Editing a nanobody against a Lactococcus DUF4440 protein

The nanobody covered a surface of the Lactococcus DUF4440 domain-containing protein where helices, strands and loops brought hydrophobic side chains together with polar and charged ones. All structures and outcomes here were computed, and none was measured.

Target sequence: MDKAFFKQLDQQHLSADNRRNIKTILGLLDERYSEITASGSLNHYQDYARLATLDVSPKDYEILSYDIKVLSDSSVLSFYKLKEKNSNTLSLRSNIWLKSDENWQLIFHQGTPVISDED

Starting nanobody: EVQLVESGGGVVQPGGSLRLSCAASGFAVELSVLYWYRQAAGIERELIARIARGDRTYYVDSVKGRFTISRDNSENTMYLQMNSLRAEDTGLYYCAKLQPFELLGGDVLIWGQGTLVTVSS

Predicted complex (target, then binder):
């Protein structure tokens, strides 16, 4: 399991062009996808599958650190520190990638804001 | 399935009133952050009103005092009461729902198809 390969997979949903394309984003997701938002909502693939378009805020992301934990031959946990350069904010992200046939798809995402009294 | 359907648009004289409805399905309006936007010809869609949980409201200056956003949770419907209409209020009016999408770094909007308001002298 190559850390650089999964970092490239995670770059796909951080790309400005891809983030504006719902079909591209859904193509990264397993149909069992779930996420937990920073505000405490639990959302699922079906919440996004019916979207025709995306109207997302512009973001300029930089991965500051990236690591993986191999869970099995077909599942990898990635976790990384993410900087959003427009707002100068930090978060920690975790993803679970699941292999089906020859393709890796995202089944779980959670973001946790870095709340800093000094930053 | 999440849907928003606007209705109530039409032709009205300056100084008149209209009430727009946004019927929601697939989610509860009570638990949501909802918006009204409008789009005049040749201009980007602009936010005009927002209603958050607990019925906290926001209005842009150009409509404040003339427009009122509200919701009826039992009918799962949001409203926009528009009074003292002006020619510059002419446009296509959209309701929208905030949909959290943490993977994409925040929130996206789910739009209705729009209802046309024409204020003509």
């Amino acid at each position: 399991m190559d850390k650089a390969f999964f970092k490239q997979l995670d770059q796909q949903h951080l790309s400005a062009d891809n983030r504006r394309n719902i079909k591209t984003i859904l193509g990264l997701l397993d149909e069992r996808y779930s996420e937990i938002t920073a505000s405490g909502s639990l959302n699922h693939y079906q919440d996004y599958a019916r979207l025709a378009t995306l109207d997302v805020s512009p973001k300029d992301y930089e991965i500051l650190s990236y690591d993986i934990k191999v869970l099995s031959d077909s599942s990898v946990l990635s976790f990384y520190k993410l900087k959003e350069k427009n707002s100068n904010t930090l978060s920690l992200r975790s993803n679970i990638w699941l292999k089906s046939d020859e393709n890796w798809q995202l089944i779980f995402h959670q973001g946790t804001p870095v709340i800093s009294d000094e930053d | 399935e999440v849907q928003l359907v606007e209705s109530g648009g039409g032709v009205v004289q300056p100084g008149g009133s209209l009430r727009l409805s946004c019927a929601a399905s697939g989610f509860a309006v009570e638990l949501s952050v909802l918006y009204w936007y409008r789009q005049a010809a040749g201009i980007e869609r602009e936010l005009i009103a927002r209603i958050a949980r607990g019925d906290r409201t926001y209005y842009v200056d150009s409509v404040k005092g003339r427009f009122t956003i509200s919701r009826d949770n039992s009918e799962n419907t949001m409203y926009l009461q528009m009074n003292s209409l002006r020619a510059e209020d002419t446009g296509l009016y959209y309701c929208a729902k905030l949909q959290p999408f943490e993977l994409l770094g925040g929130d996206v909007l789910i739009w209705g198809q729009g209802t046309l308001v024409t204020v003509s002298s």

Numbering ran sequentially along each chain, without an antibody scheme. At the start, the binder's CDR3 loop made nearly all the contacts: F101 lay against target I25 and Y48, E102 formed a salt bridge with target R93, and L103 and L104 added hydrophobic packing. Each design edited the best binder so far, called the working design.

The first design combined F27Y in CDR1 with P100R in CDR3. F27 had no steady contact, and the P100 backbone hydrogen-bonded to target Y48. Predicted binding came out stronger than at the start, and both edits were kept. The pose shifted, with the R100 backbone bonding to target N43 despite a like charge nearby on target K59. Binder E1, Q99 and F101 lost some packing, but A28, L31 and K97 engaged target S39. That new anchor probably helped, though neither edit could be credited alone.

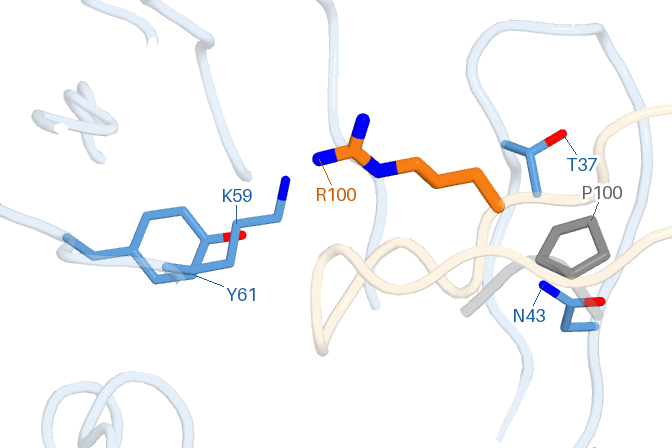
P100R near target T37, N43, K59 and Y61, with the old side chain gray, the new one orange and target residues blue. These views use one predicted model apiece and draw its polar contacts as dashes; the text counts only contacts that most of the models share.

Next came A28T with L103I. A28 shared a backbone hydrogen bond with target S39, while L103 rested on target H13, Y48, L106 and H109. Predicted affinity rose, and both edits were carried forward. T28 preserved the bond, and I103 kept the packing and added target I25, while losing a backbone bond to target E35. Isoleucine's branching may have fitted this pocket better, although T28 could also have contributed.

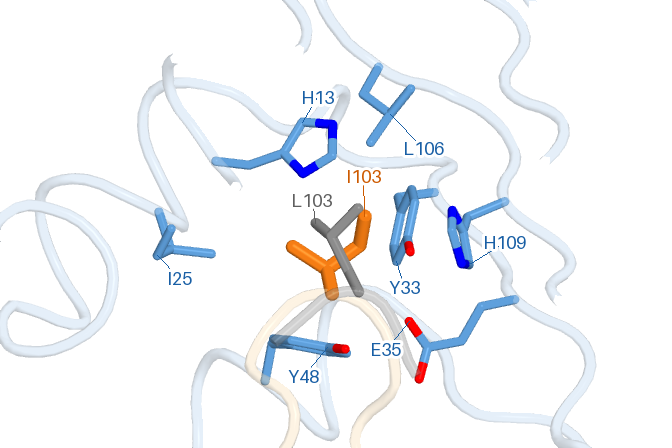
L103I among target H13, I25, Y48, L106 and H109.

F101H changed a CDR3 ring that lay against target N43, D47, Y48 and L51. The binder showed a large loss in predicted affinity, and the edit was dropped. No reliable pose emerged, but histidine was plausibly too polar for the tyrosine and leucine there.

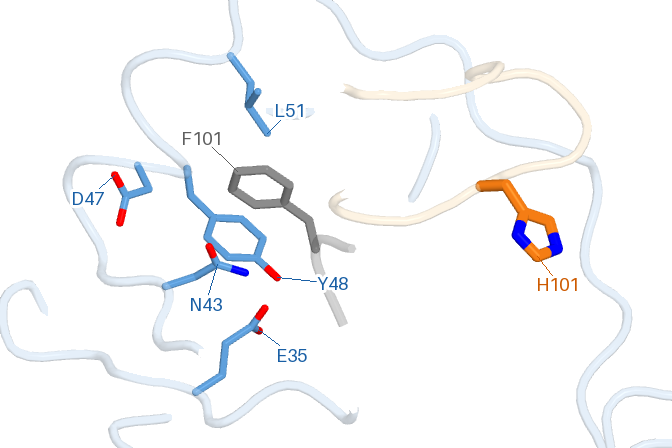
F101H laid onto the earlier design's pose, beside target N43, D47, Y48 and L51.

L104I altered a CDR3 residue that touched target R19, I22, I25, Y48 and L54. Versus the working design, it was predicted to bind better, and it was kept. I104 gave up target I22 but held the rest, including a backbone bond to R19, and the binder's E102 backbone regained a bond to target R93. The new shape may have seated the neighboring loop residues better.

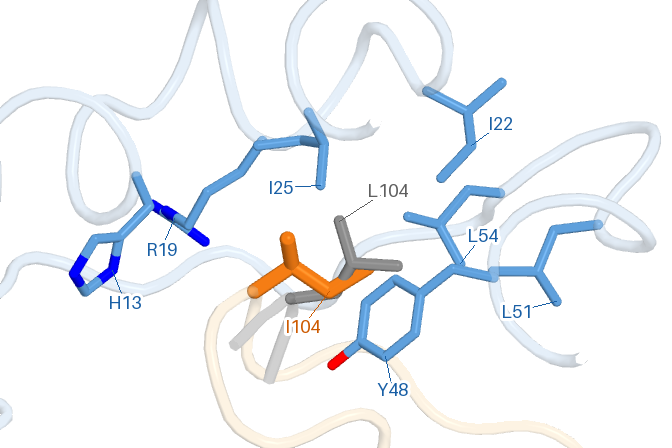
L104I among target R19, I22, I25, Y48 and L54.

T28E was then paired with F101H. T28 bonded to target S39, and F101 covered the patch around target Y48. The binder was expected to grip far more loosely than the working design, which stood. The model could not place it with confidence. Histidine alone had done similar harm, so the glutamate's effect remained unknown.

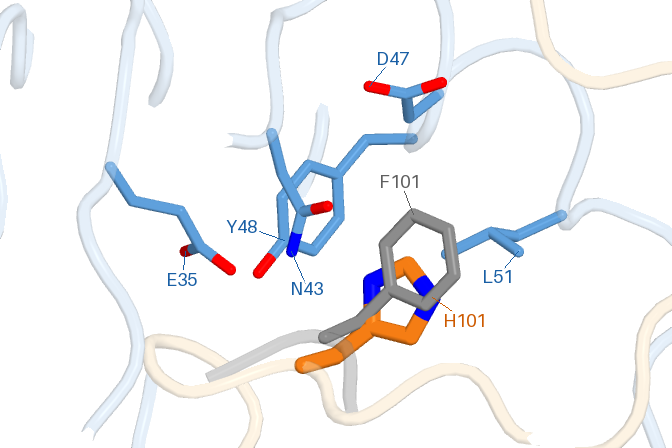
F101H beside target N43, D47, Y48 and L51.

Another design joined I103L to G105W. I103 sat among target H13, L29, Y33, Y48, L106 and H109, while G105 grazed target K59 and Y61. Incorporating the pair sharply reduced predicted affinity, and it was discarded. There was no dependable pose to inspect. Tryptophan may have crowded the loop, and the return to leucine may have added a cost.

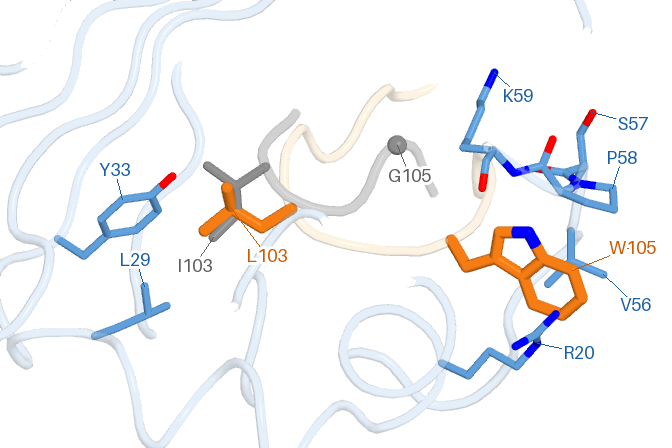
I103L and G105W with target L29, Y33, V56 and K59.

L31A and I104L followed. L31 in CDR1 leaned on target S39, and I104 on target R19, I25, Y48 and L54. Modelled binding came out far weaker, so neither was kept. A31 still touched S39, but L104 lacked the Y48 contact and the R19 backbone bond, and binder E102 lost its bond to target R93. This fitted the earlier preference for isoleucine without clearing alanine of blame.

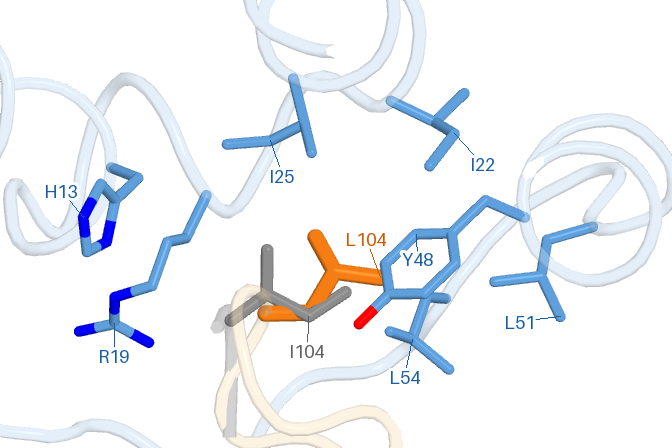
I104L among target R19, I22, I25, Y48 and L54.

I103T and G106I changed the pocket-filling isoleucine and a CDR3 glycine with no steady partner. Predicted affinity fell steeply, and the working design stayed. T103 hydrogen-bonded to target Y33 and E35, and I106 reached target L54 and D55. However, position 103 packed less widely, and binder T28 and K97 released target S39. The new polar bonds apparently did not repay those losses, perhaps because burying a polar group means stripping away its water.

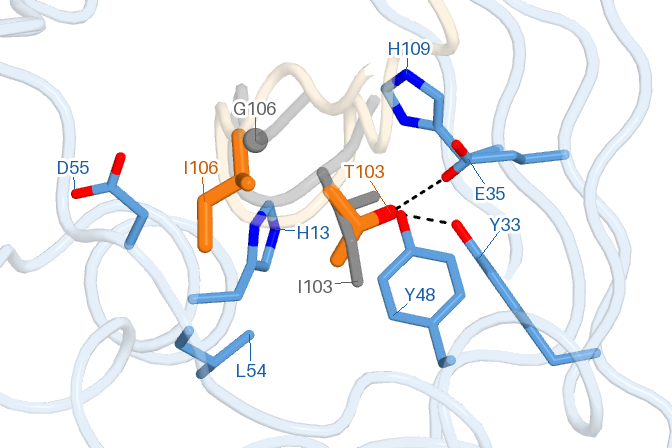
I103T and G106I with target Y33, E35, Y48, L54 and D55.

G26Q came with I104M. G26 in CDR1 brushed target G40 and S41, while I104 occupied the patch around target I25. The binder showed a large loss in computed affinity, and both were dropped. Without a trustworthy pose, contacts could not explain the result.

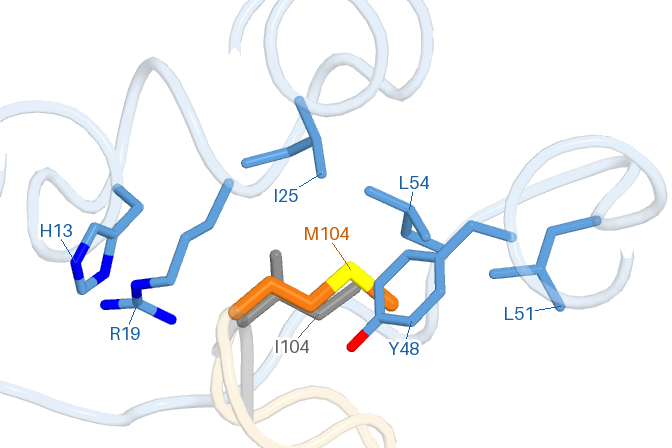
I104M among target R19, I25, Y48 and L54.

Y27V and D107K edited two lightly engaged residues, Y27 near target S39, G40 and S41, and D107 in CDR3 near target D55. This design was predicted to bind far worse and was set aside. V27 still skimmed S39 and S41, and K107 settled against D55, a seemingly favorable pairing of charges. The contacts did not account for the loss.

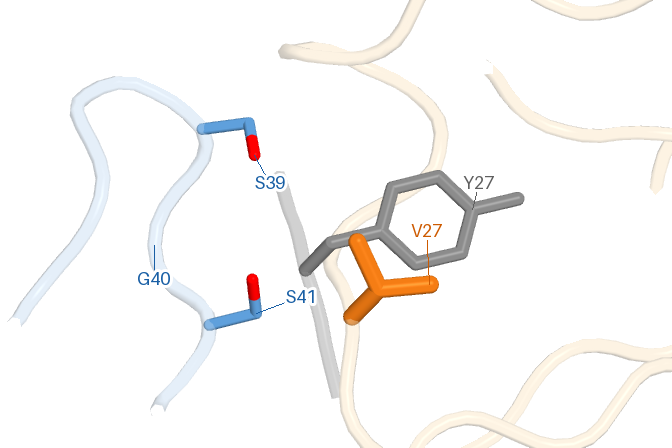
Y27V beside target S39, G40 and S41.

S32D was combined with R100F. S32 in CDR1 lightly touched target S39, and the R100 backbone bonded to target N43. The modelled grip became far looser, and the pair was rejected. F100 kept its backbone bond, but D32 had no steady contact, and binder T28, L31 and K97 all left target S39. Losing that anchor probably outweighed the salt bridges gained elsewhere.

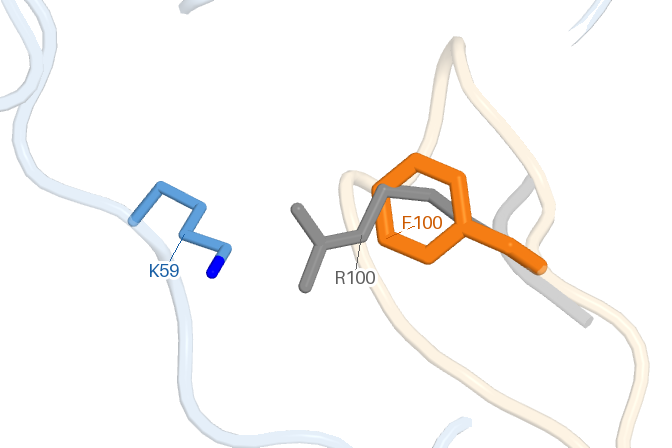
R100F near target K59.

Y27K and I103P replaced the tyrosine beside the target's S39 loop and the isoleucine in the pocket. Incorporating them greatly reduced predicted affinity, and neither was retained. In a different pose, K27 had no steady partner and P103 touched only target Y48. Proline restricts the backbone and lacks an amide hydrogen, so it may have distorted CDR3, though its effect was not isolated.

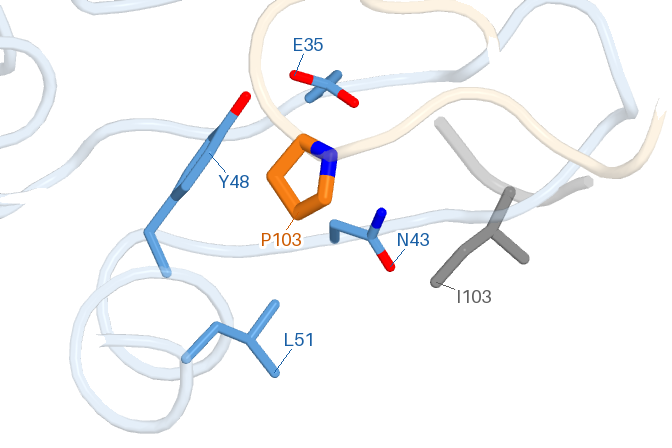
I103P, with the old binder laid onto the new pose, near target E35, N43, Y48 and L51.

G26M and F101V changed the glycine near target G40 and the ring against target Y48 and L51. Predicted binding came out far weaker than for the working design, which remained. No convincing pose was found. Valine may have been too small to replace the ring, but methionine could also have mattered.

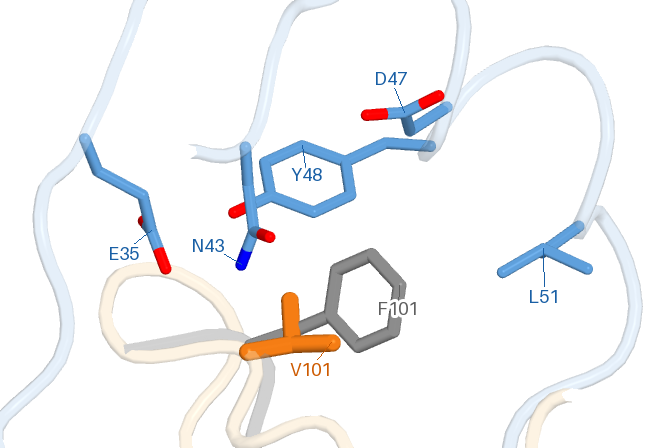
F101V beside target N43, D47, Y48 and L51.

G26Q was then made alone, at the glycine bordering target G40 and S41. Computed affinity fell sharply, and glycine stayed. Q26 made the same faint contacts, while binder I103 lost its packing against target H13. The local contacts offered no explanation, though CDR1 may have needed glycine's backbone freedom.

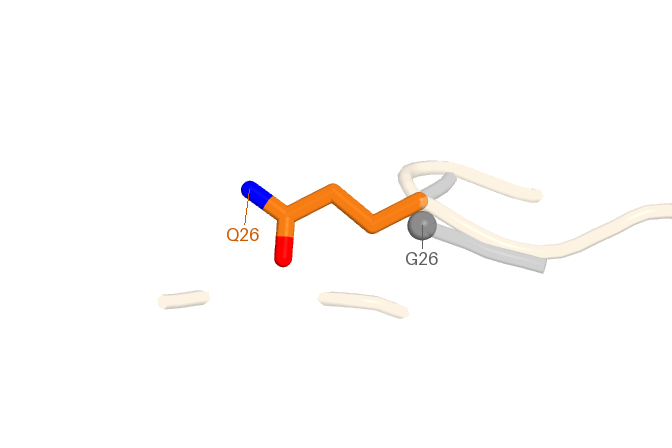
G26Q, with no target residue close enough to be drawn.

T28S trimmed a methyl group from the residue whose backbone bonded to target S39. The binder showed about the same predicted affinity as the working design, which kept T28. Serine made the same bond, suggesting that the methyl mattered little.

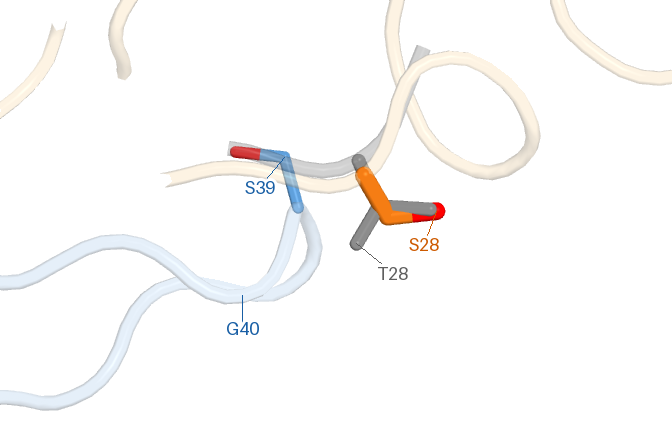
T28S beside target S39 and G40.

F101Q and G106K replaced the ring on the target's Y48 patch and a glycine without a lasting contact. The design was predicted to bind far worse and was discarded. Its pose was uncertain. Loss of hydrophobic packing at 101 was a plausible cause, with lysine's share unknown.

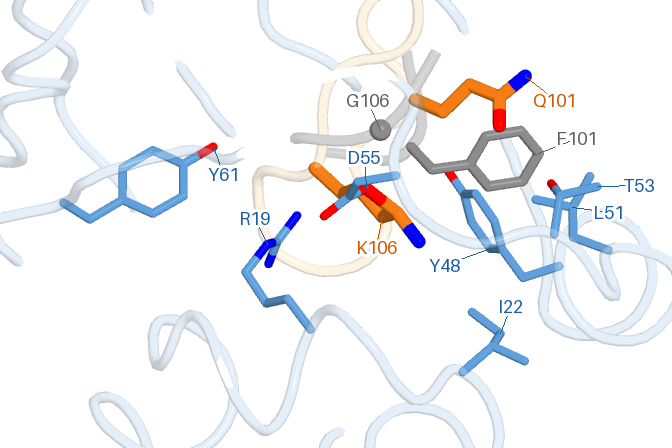
F101Q and G106K with target R19, Y48, L51 and D55.

R100F was also made alone, removing the arginine that bonded through its backbone to target N43 and lay near target K59. The binder was expected to grip far more loosely, and arginine stayed. F100 kept the bond and removed the like charge, but binder T28 and K97 again lost target S39. Arginine therefore seemed to support that anchor indirectly.

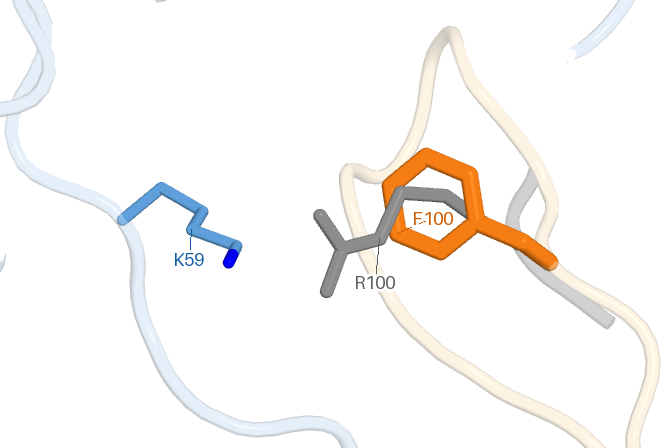
R100F near target K59.

The best design overall carried F27Y, A28T, P100R, L103I and L104I. It had a confidently modelled interface and was predicted to bind far better than the start.

Final nanobody: EVQLVESGGGVVQPGGSLRLSCAASGYTVELSVLYWYRQAAGIERELIARIARGDRTYYVDSVKGRFTISRDNSENTMYLQMNSLRAEDTGLYYCAKLQRFEIIGGDVLIWGQGTLVTVSS

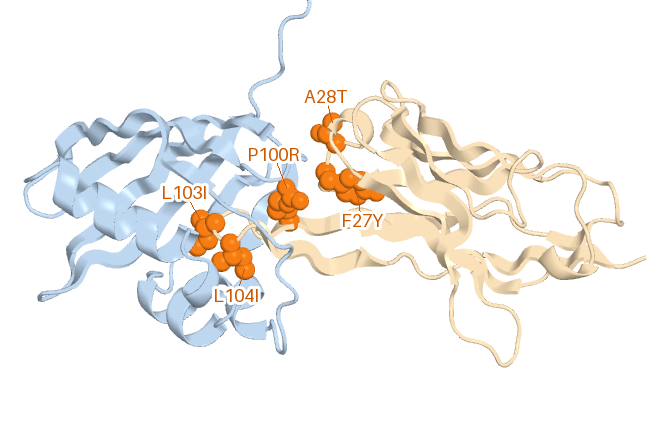
The final complex, with the target pale blue, the binder pale orange and side chains that differ from the start as orange spheres.

The predictions favored a hydrophobic CDR3 core around target Y48, with phenylalanine at binder position 101 and isoleucines at 103 and 104, though 103 was never edited alone. Backbone hydrogen bonds from binder residues 100 to 104 secured this core, with E102 reaching target E35, Y48 and R93. They also favored a second anchor on target S39, made by binder T28, L31 and K97, where serine served about as well at 28. On the binder, arginine was preferred to phenylalanine at 100, and glycine to glutamine at 26. The things to avoid were polar or smaller residues at 101, probably threonine or proline at 103, and new contacts gained at the expense of target S39. Bulky replacements for binder G105 and G106 also fared badly, but were seen only alongside other edits.